A phenylalanine on a loop of the target, a YecA family protein from a Xanthomonadales bacterium, lay against a cluster of heavy-chain side chains in the starting antibody Fv. The structures and binding outcomes described here are all computed predictions, not measurements.

Target sequence: MIPYKPFAQQLKDNNVIATPAELHGHASGMLVVNHDMEVSHWIKLILEDYCFEGSNQSKLIPVLTALFDFAKDKLTADNYTFNLLLPADDNELSYRLEALSTWCSIFLTGMAYAGLKSDKNMHNDAHEFILDLEKIAKVDTMSGDSQGEEADFVELVEYVKAGTILLYQEFVQS

Starting design: VH: EVQLQQSGPELVKPGASVKMSCKASGYISPDALMHWVKQKPGQGLEWIGYIRISDGLSKYNEKFKGKATLTSDKSSSTAYMELSSLTSEDSAVYYCARLDKLEYWGQGTLVTVSA VL: DIVMTQSPATLSVTPGDRVSLSCRASQSIVFKLHWYRQKSHESPRLLIKYANDLESGIPSRFSGSGSGSDFTLSINSVEPEDVGVYYCQNGLRHPPTFGSGTKLEIK

A model of the two together, with the target as the first chain:
């Protein structure tokens, strides 16, 4: 288990611009496309795209490795224990929804980095999920009505969790 | 309501350095990044780098490492860019911009490098 | 670096025409493509973010489409005020890169 808020502070203290949701989404997106992806390759991408100049790599590498390995272990487990790394539910709904939107956006980015091409053959359910991820990634959290939306948020998170597992199963069998 | 005011035009000799400023007025998020963009006369746009004004952390386009240096002053909400070892290739308009959730551009600072 | 290729370089039109401007990325940028317009002697202005999200205050005659590596900006009835240079920008990978621009002119 990775506690979100302490991890977010650790990333900030080490000059990482990305949030825990962004890092977890990125790693998960790469891993569903290529579960054999080397952690060192992922870390290189994170250092290139999501860290300020002068970040302390010796302090960051163990932290990023732990996150990547955590995502991989949960995705490859045969027990459906994979969960999105998001802020705890005692935070405002708008903040959690923005984190979900960001997770989905960067998950798509991770899949593209791992080599997913727009013309890849896949079952209709997998293709439809990818289209839904794009819609979720573009949600405007600044204009949303939060009343009555907690159940919808929970359902959306469960949908993304199930769809991520579906994509993993789709691509591991190819 | 955020406005970006850049310093005035600069006429400089080859080999010299120039430092320009970009002051933000209005509310600035502590996480806000100030971007810098180069545009040579009659040409397109080229991203230089960004800086977080609150703590001065920055990231550069590799092409501009060694040429541009970004700094900031949190108390005045001002970002600075210094260009060193100037050549005629550095003659351009330089924009500061907020390119995150809210998009704002400064008016540009014209730099002319003339022998 | 991701290379952004715009076409055509110049487009001469009559007011009322429907126009389309093309932008191609050298590798997929998913939907993280932004469109700007720069009028003569002005700063660039964001028109469309994330391929198809129209910015507040931009007329509805502007629209964006595409995903992956091929993107289009459309103006469904060009007005004289739309003259300028249009740039697309990679918003996915470091460094953010711009296309070379499409100059829109009135005949």

Numbering is sequential along each chain, and binder residues carry their chain's name. That phenylalanine, target F52, met heavy-chain L33, Y50, R52 and L57, while heavy-chain K59 hydrogen-bonded to the target backbone nearby. The light chain covered a helical face: light-chain V30 and F31 rested on target L108, light-chain K32 hydrogen-bonded to target S105, and light-chain R93 paired with the acidic target residues E48 and D49.

Trial 1 made the light-chain replacements N52D/H94L, and predicted binding became much stronger. In CDR-L2, the asparagine had only grazed target K138, whereas the negatively charged aspartate formed a salt bridge with it. In CDR-L3, the leucine still lay against target D49, though the backbone hydrogen bond there was lost. The new charge pair is a plausible cause, but the replacements were not separated. Both were carried forward.

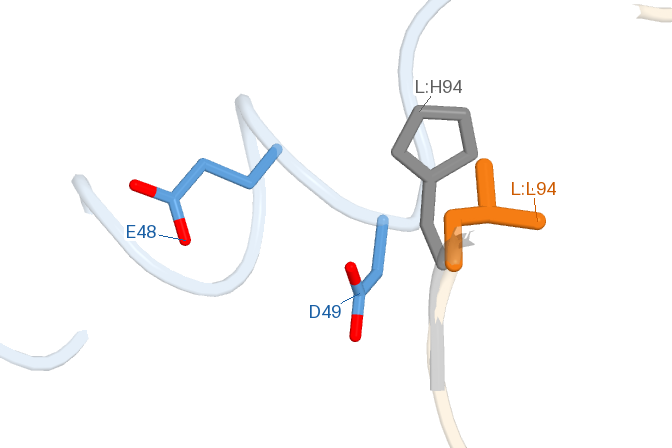
Light-chain H94L beside target E48 and D49, with the old side chain gray, the new one orange and target residues blue. Only one of the repeated predictions is pictured each time, with dashes for its possible hydrogen bonds; the text goes by what most predictions agree on, which may be fewer bonds.

Trial 2 combined heavy-chain L57Y/S58N with light-chain K32S/L92F and underperformed badly in silico. The antibody adopted a different pose. Both heavy-chain positions lost steady contact with the target, and the light-chain pair left target S105, T109 and Y113 for target Q57, S58 and I61. No single replacement could be blamed.

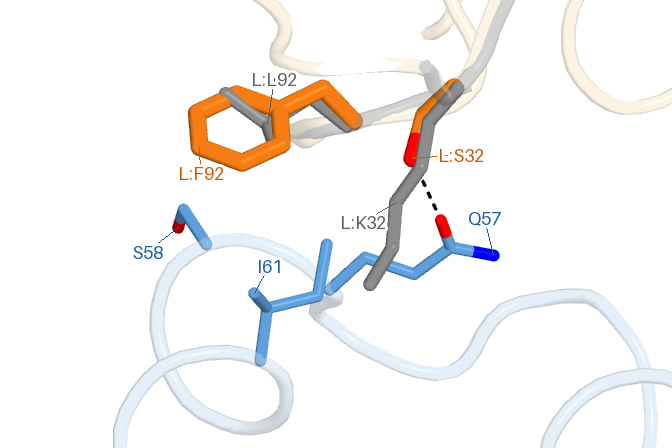
Light-chain L92F and K32S near target Q57, S58 and I61, with the old binder laid onto the new pose.

Heavy-chain S58T, in trial 3, was predicted to be harmless but no improvement. This CDR-H2 position hydrogen-bonded to target E53 from backbone to backbone, which threonine did just as serine had. The serine stayed.

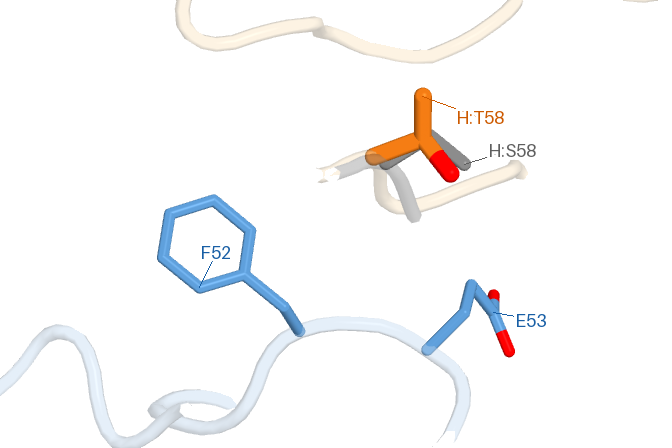
Heavy-chain S58T beside target F52 and E53.

With light-chain K32F in trial 4, the modelled interaction got much weaker. The CDR-L1 lysine had hydrogen-bonded to target S105 and T109. Phenylalanine, which cannot donate such bonds, settled against target L108, T109 and A112, and the pose shifted, loosening the heavy chain's hold around target F52. This suggests that the lysine's polar contacts helped position the whole antibody.

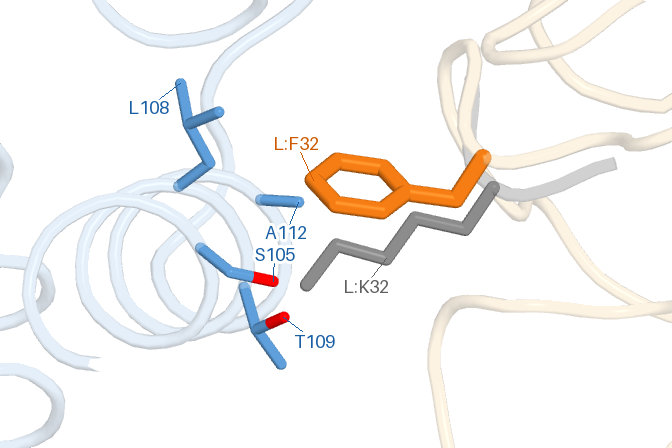
Light-chain K32F among target S105, L108, T109 and A112, with the old binder laid onto the new pose.

Trial 5 paired heavy-chain Y50W/S58N with light-chain L92I/L94F, and predicted binding was far weaker. The isoleucine kept its contacts with target T109 and Y113, but the phenylalanine only brushed target I17 and D49. The tryptophan met target I17 instead of F52, and the asparagine lost the backbone bond to target E53. The larger rings may have crowded the interface, since the pose moved and heavy-chain L33 and R52 also left target F52.

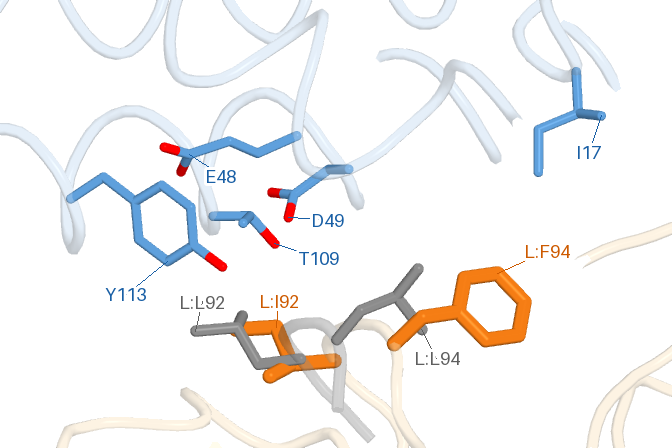
Light-chain L92I and L94F near target I17, D49, T109 and Y113.

In trial 6, heavy-chain L57E with light-chain F31Y/L92N/L94H was predicted to be very harmful. Each replacement made a hydrophobic side chain more polar, at positions that had covered target F52, L108, Y113 and D49 respectively. Lost nonpolar packing is a reasonable guess, but the model found no reliable pose to inspect.

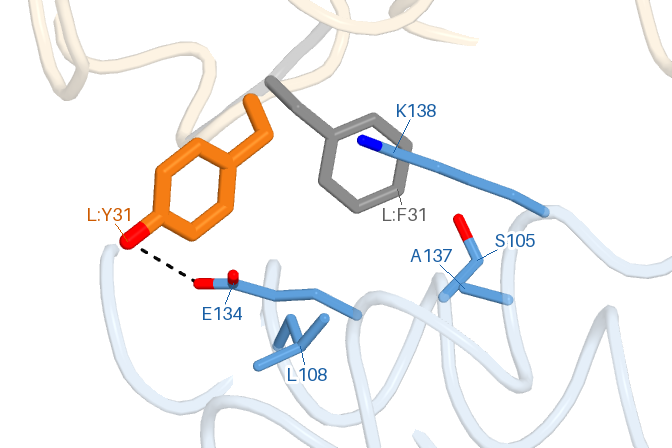
Light-chain F31Y with target L108, E134, A137 and K138.

Trial 7, heavy-chain S58T/K59R, underperformed by a wide margin in silico. The CDR-H2 lysine had donated hydrogen bonds to the backbone of target L47, E48 and C51. In a shifted pose, the arginine merely lay against target F52, and the threonine lost target E53. Because S58T alone had been neutral, the arginine or the combination was probably responsible.

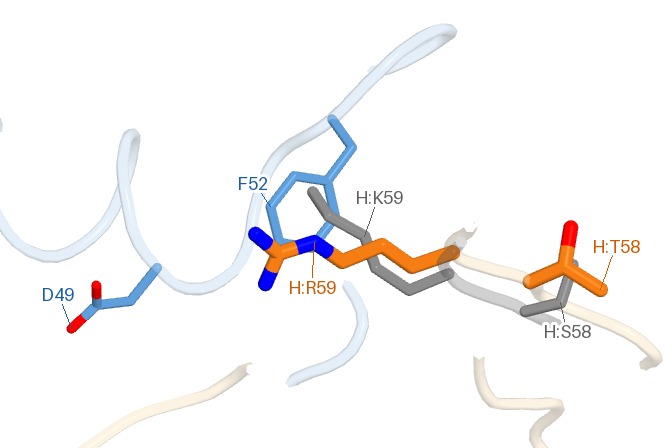
Heavy-chain K59R and S58T near target D49 and F52, with the old binder laid onto the new pose.

Heavy-chain K59R and light-chain K32F came together in trial 8, and the modelled interaction weakened sharply. Both lysines had hydrogen-bonded to the target, and without them no dependable pose emerged. K32F had already been very harmful in silico alone, so this said little about the arginine.

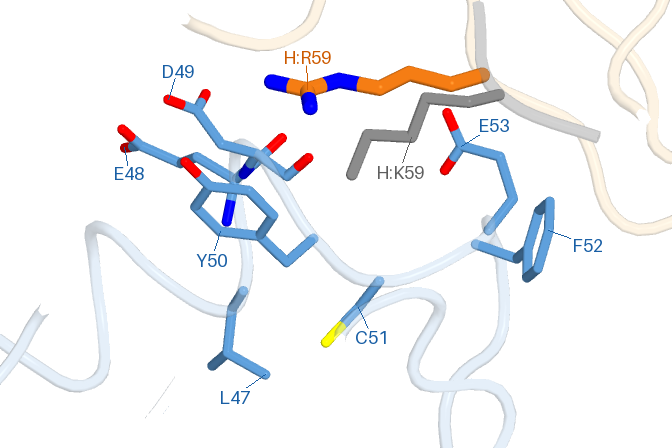
Heavy-chain K59R beside target L47, E48, C51 and F52, with the variant laid onto the earlier design's pose.

Trial 9 introduced heavy-chain L57V and light-chain V30W/D52N/R93H, giving much weaker predicted binding. The valine preserved contact with target N15 and F52, and the tryptophan extended from target L108 to A112 and L116. However, the asparagine lost the salt bridge to target K138. The histidine, usually uncharged, hydrogen-bonded to target D49 and Y113 in place of arginine's salt bridges to target E48 and D49. The pose shifted, and the lost charge pairs may have outweighed the added packing.

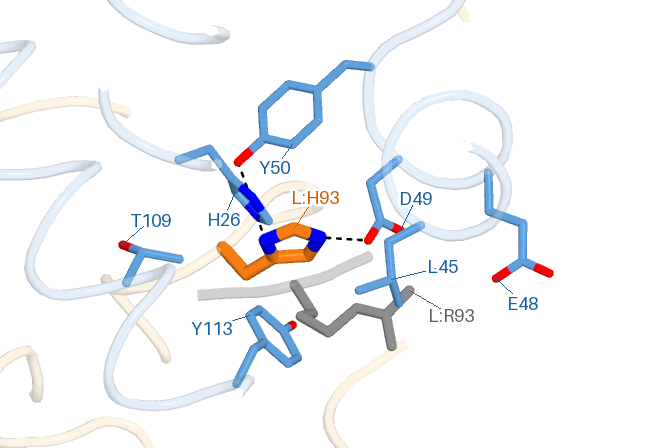
Light-chain R93H among target E48, D49, T109 and Y113.

Heavy-chain K59R stood alone in trial 10 and was predicted to be harmful. The arginine kept the backbone bonds to target L47, E48 and C51 and even added a salt bridge to target E53. The contacts therefore did not explain the loss.

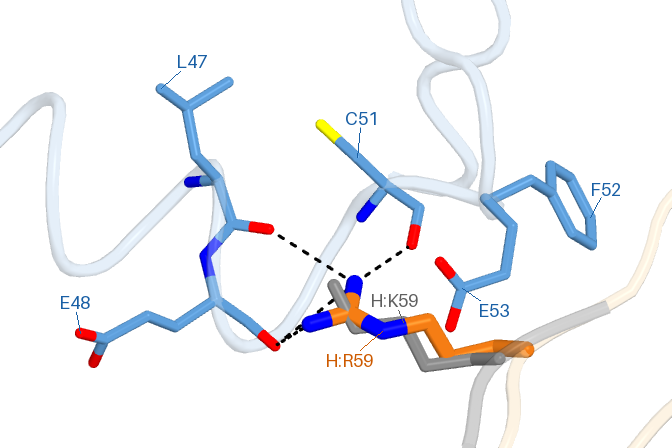
Heavy-chain K59R with target L47, E48, C51, F52 and E53.

Trial 11 joined heavy-chain S58T to light-chain K32F, and predicted binding fell steeply. No trustworthy pose was found. Given how each replacement had behaved alone, losing the lysine's bonds to target S105 and T109 was the likelier cause.

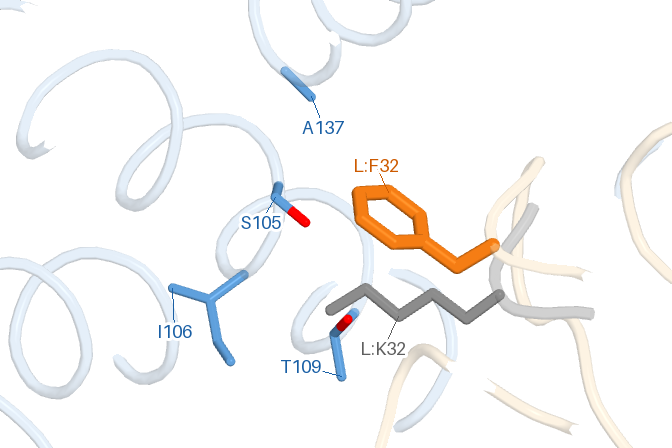
Light-chain K32F near target S105, I106 and T109, with the variant laid onto the earlier design's pose.

Light-chain S28M, in trial 12, outperformed the best design so far in silico. The short CDR-L1 serine had scarcely reached target A112. Methionine, longer and flexible, lay against L116 and K117 in a target loop, and light-chain L92 gained contact with target A112. Extra nonpolar packing at this edge probably helped, and the methionine was carried forward.

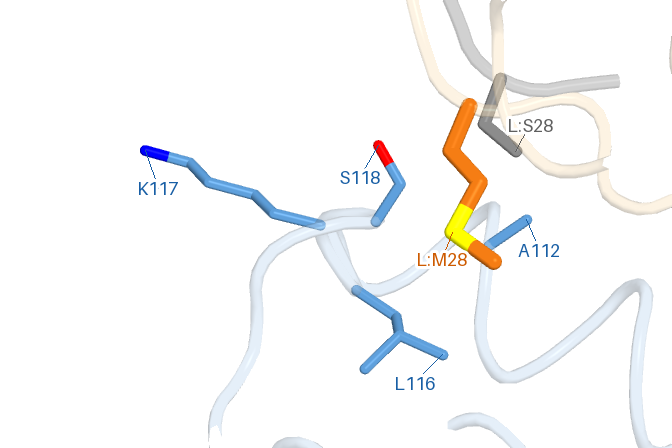
Light-chain S28M near target A112, L116, K117 and S118.

For trial 13, heavy-chain K59R was combined with light-chain D52N, and the modelled interaction got weaker. The arginine kept the backbone bonds but no longer rested on target F52 or E53. The neutral asparagine offered target K138 a hydrogen bond instead of a salt bridge. Since K59R alone had underperformed in silico, the aspartate's contribution remained uncertain.

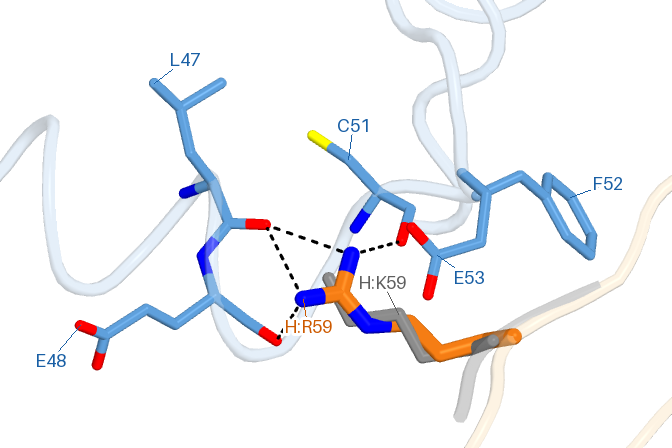
Heavy-chain K59R beside target L47, E48, C51, F52 and E53.

Trial 14, heavy-chain L33E/Y50V/L57I with light-chain F31E, was predicted to be severely harmful. Glutamates replaced hydrophobic residues and ended up near like charges, the heavy-chain one by target E22 and the light-chain one by target E134. The pose moved, with the valine and isoleucine leaving target F52 and both touching target I17. Repulsion and lost packing could each have contributed.

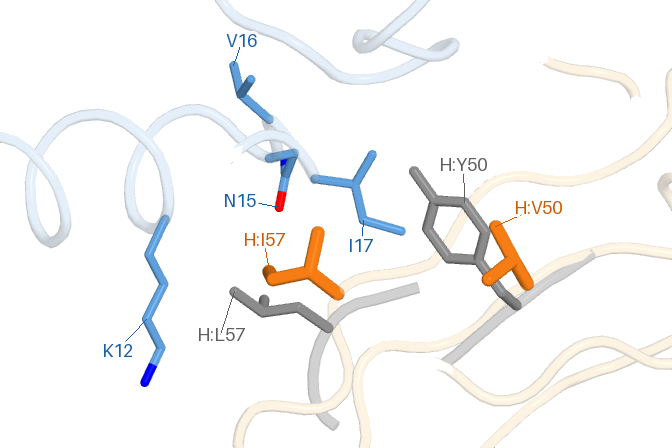
Heavy-chain L57I and Y50V near target K12, N15 and I17, with the old binder laid onto the new pose.

In trial 15, heavy-chain S58T with light-chain M28S/V30L/F31M made predicted binding much weaker. The threonine kept its backbone bond and the leucine added target A112, but the serine gave up target L116 and K117. Where phenylalanine had spanned target L108, E134, A137 and K138, methionine touched only target E134. Undoing trial 12 probably cost something, and the broad aromatic ring may have mattered too.

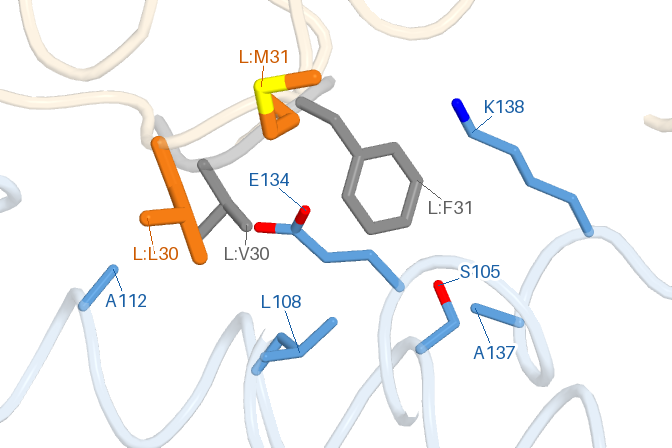
Light-chain F31M and V30L near target L108, A112, E134, A137 and K138.

Trial 16 brought heavy-chain L57M/S58K/K59R together with light-chain M28W, and predicted binding was essentially unchanged. The methionine still covered target N15 and F52, and both the new lysine and the arginine preserved their positions' backbone bonds. The tryptophan spread over target M111, A112, L116 and S118. That packing may have offset a cost from the arginine, though nothing isolated it. None of these replacements was kept.

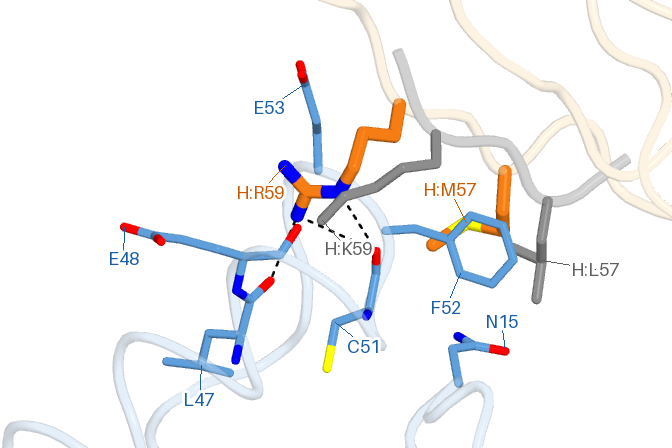
Heavy-chain K59R and L57M near target N15, E48, C51, F52 and E53.

With heavy-chain S29D/Y50N/K59R and light-chain V30F in trial 17, the modelled interaction got stronger. The phenylalanine covered target L108, M111 and A112, where valine had reached only L108. The arginine now hydrogen-bonded to the backbone of target D49 and lay against target C51 and F52. Neither the aspartate nor the asparagine held a steady target contact, so the tyrosine's packing on target F52 was gone. Wider hydrophobic coverage may have helped, as may extra room for the arginine, but the credit could not be divided. All were carried forward.

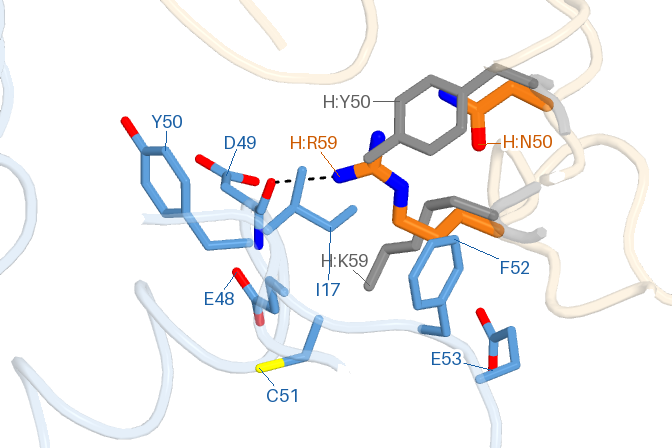
Heavy-chain K59R and Y50N near target D49, C51, F52 and E53.

That design was the best overall, with a confidently modelled interface and far stronger predicted binding than the start. It carried heavy-chain S29D/Y50N/K59R and light-chain S28M/V30F/N52D/H94L.

Final design: VH: EVQLQQSGPELVKPGASVKMSCKASGYIDPDALMHWVKQKPGQGLEWIGNIRISDGLSRYNEKFKGKATLTSDKSSSTAYMELSSLTSEDSAVYYCARLDKLEYWGQGTLVTVSA VL: DIVMTQSPATLSVTPGDRVSLSCRASQMIFFKLHWYRQKSHESPRLLIKYADDLESGIPSRFSGSGSGSDFTLSINSVEPEDVGVYYCQNGLRLPPTFGSGTKLEIK

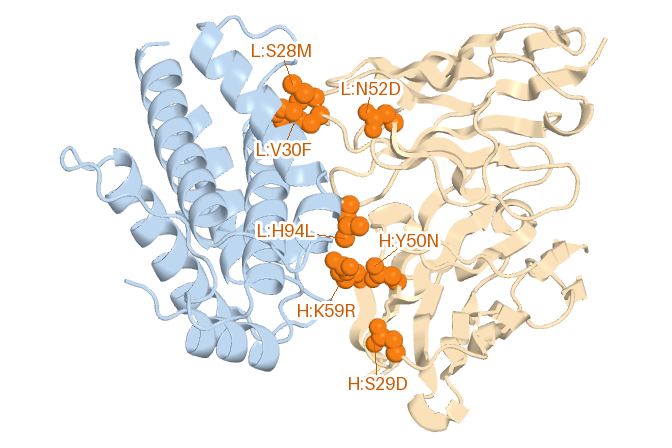
The whole final complex, with the target pale blue, the binder pale orange and side chains that differ from the start as orange spheres.

The predictions favored a binder that held both the loop around target F52 and the helical face around target L108. At the loop, that meant nonpolar packing from heavy-chain L33 and L57, a backbone bond from heavy-chain position 58 to target E53, and a basic donor at heavy-chain position 59. Lysine did better there in the only direct comparison, and arginine gained only alongside other replacements.

Across the face and its adjoining loop, they favored sizeable hydrophobic side chains at light-chain positions 28, 30, 31 and 92, with light-chain K32 bonding to target S105 and T109. The best design also matched charges: light-chain R93 with target E48 and D49, light-chain D52 with target K138, heavy-chain K65 with target E53, and heavy-chain K101 with target E98, although none of these pairs was tested alone. The predictions argued most directly against phenylalanine at light-chain position 32. On evidence from combined replacements, they also disfavored acids near target E22 and E134, polar substitutes for the leucines and phenylalanines at the interface, and changes that pulled the heavy chain off target F52.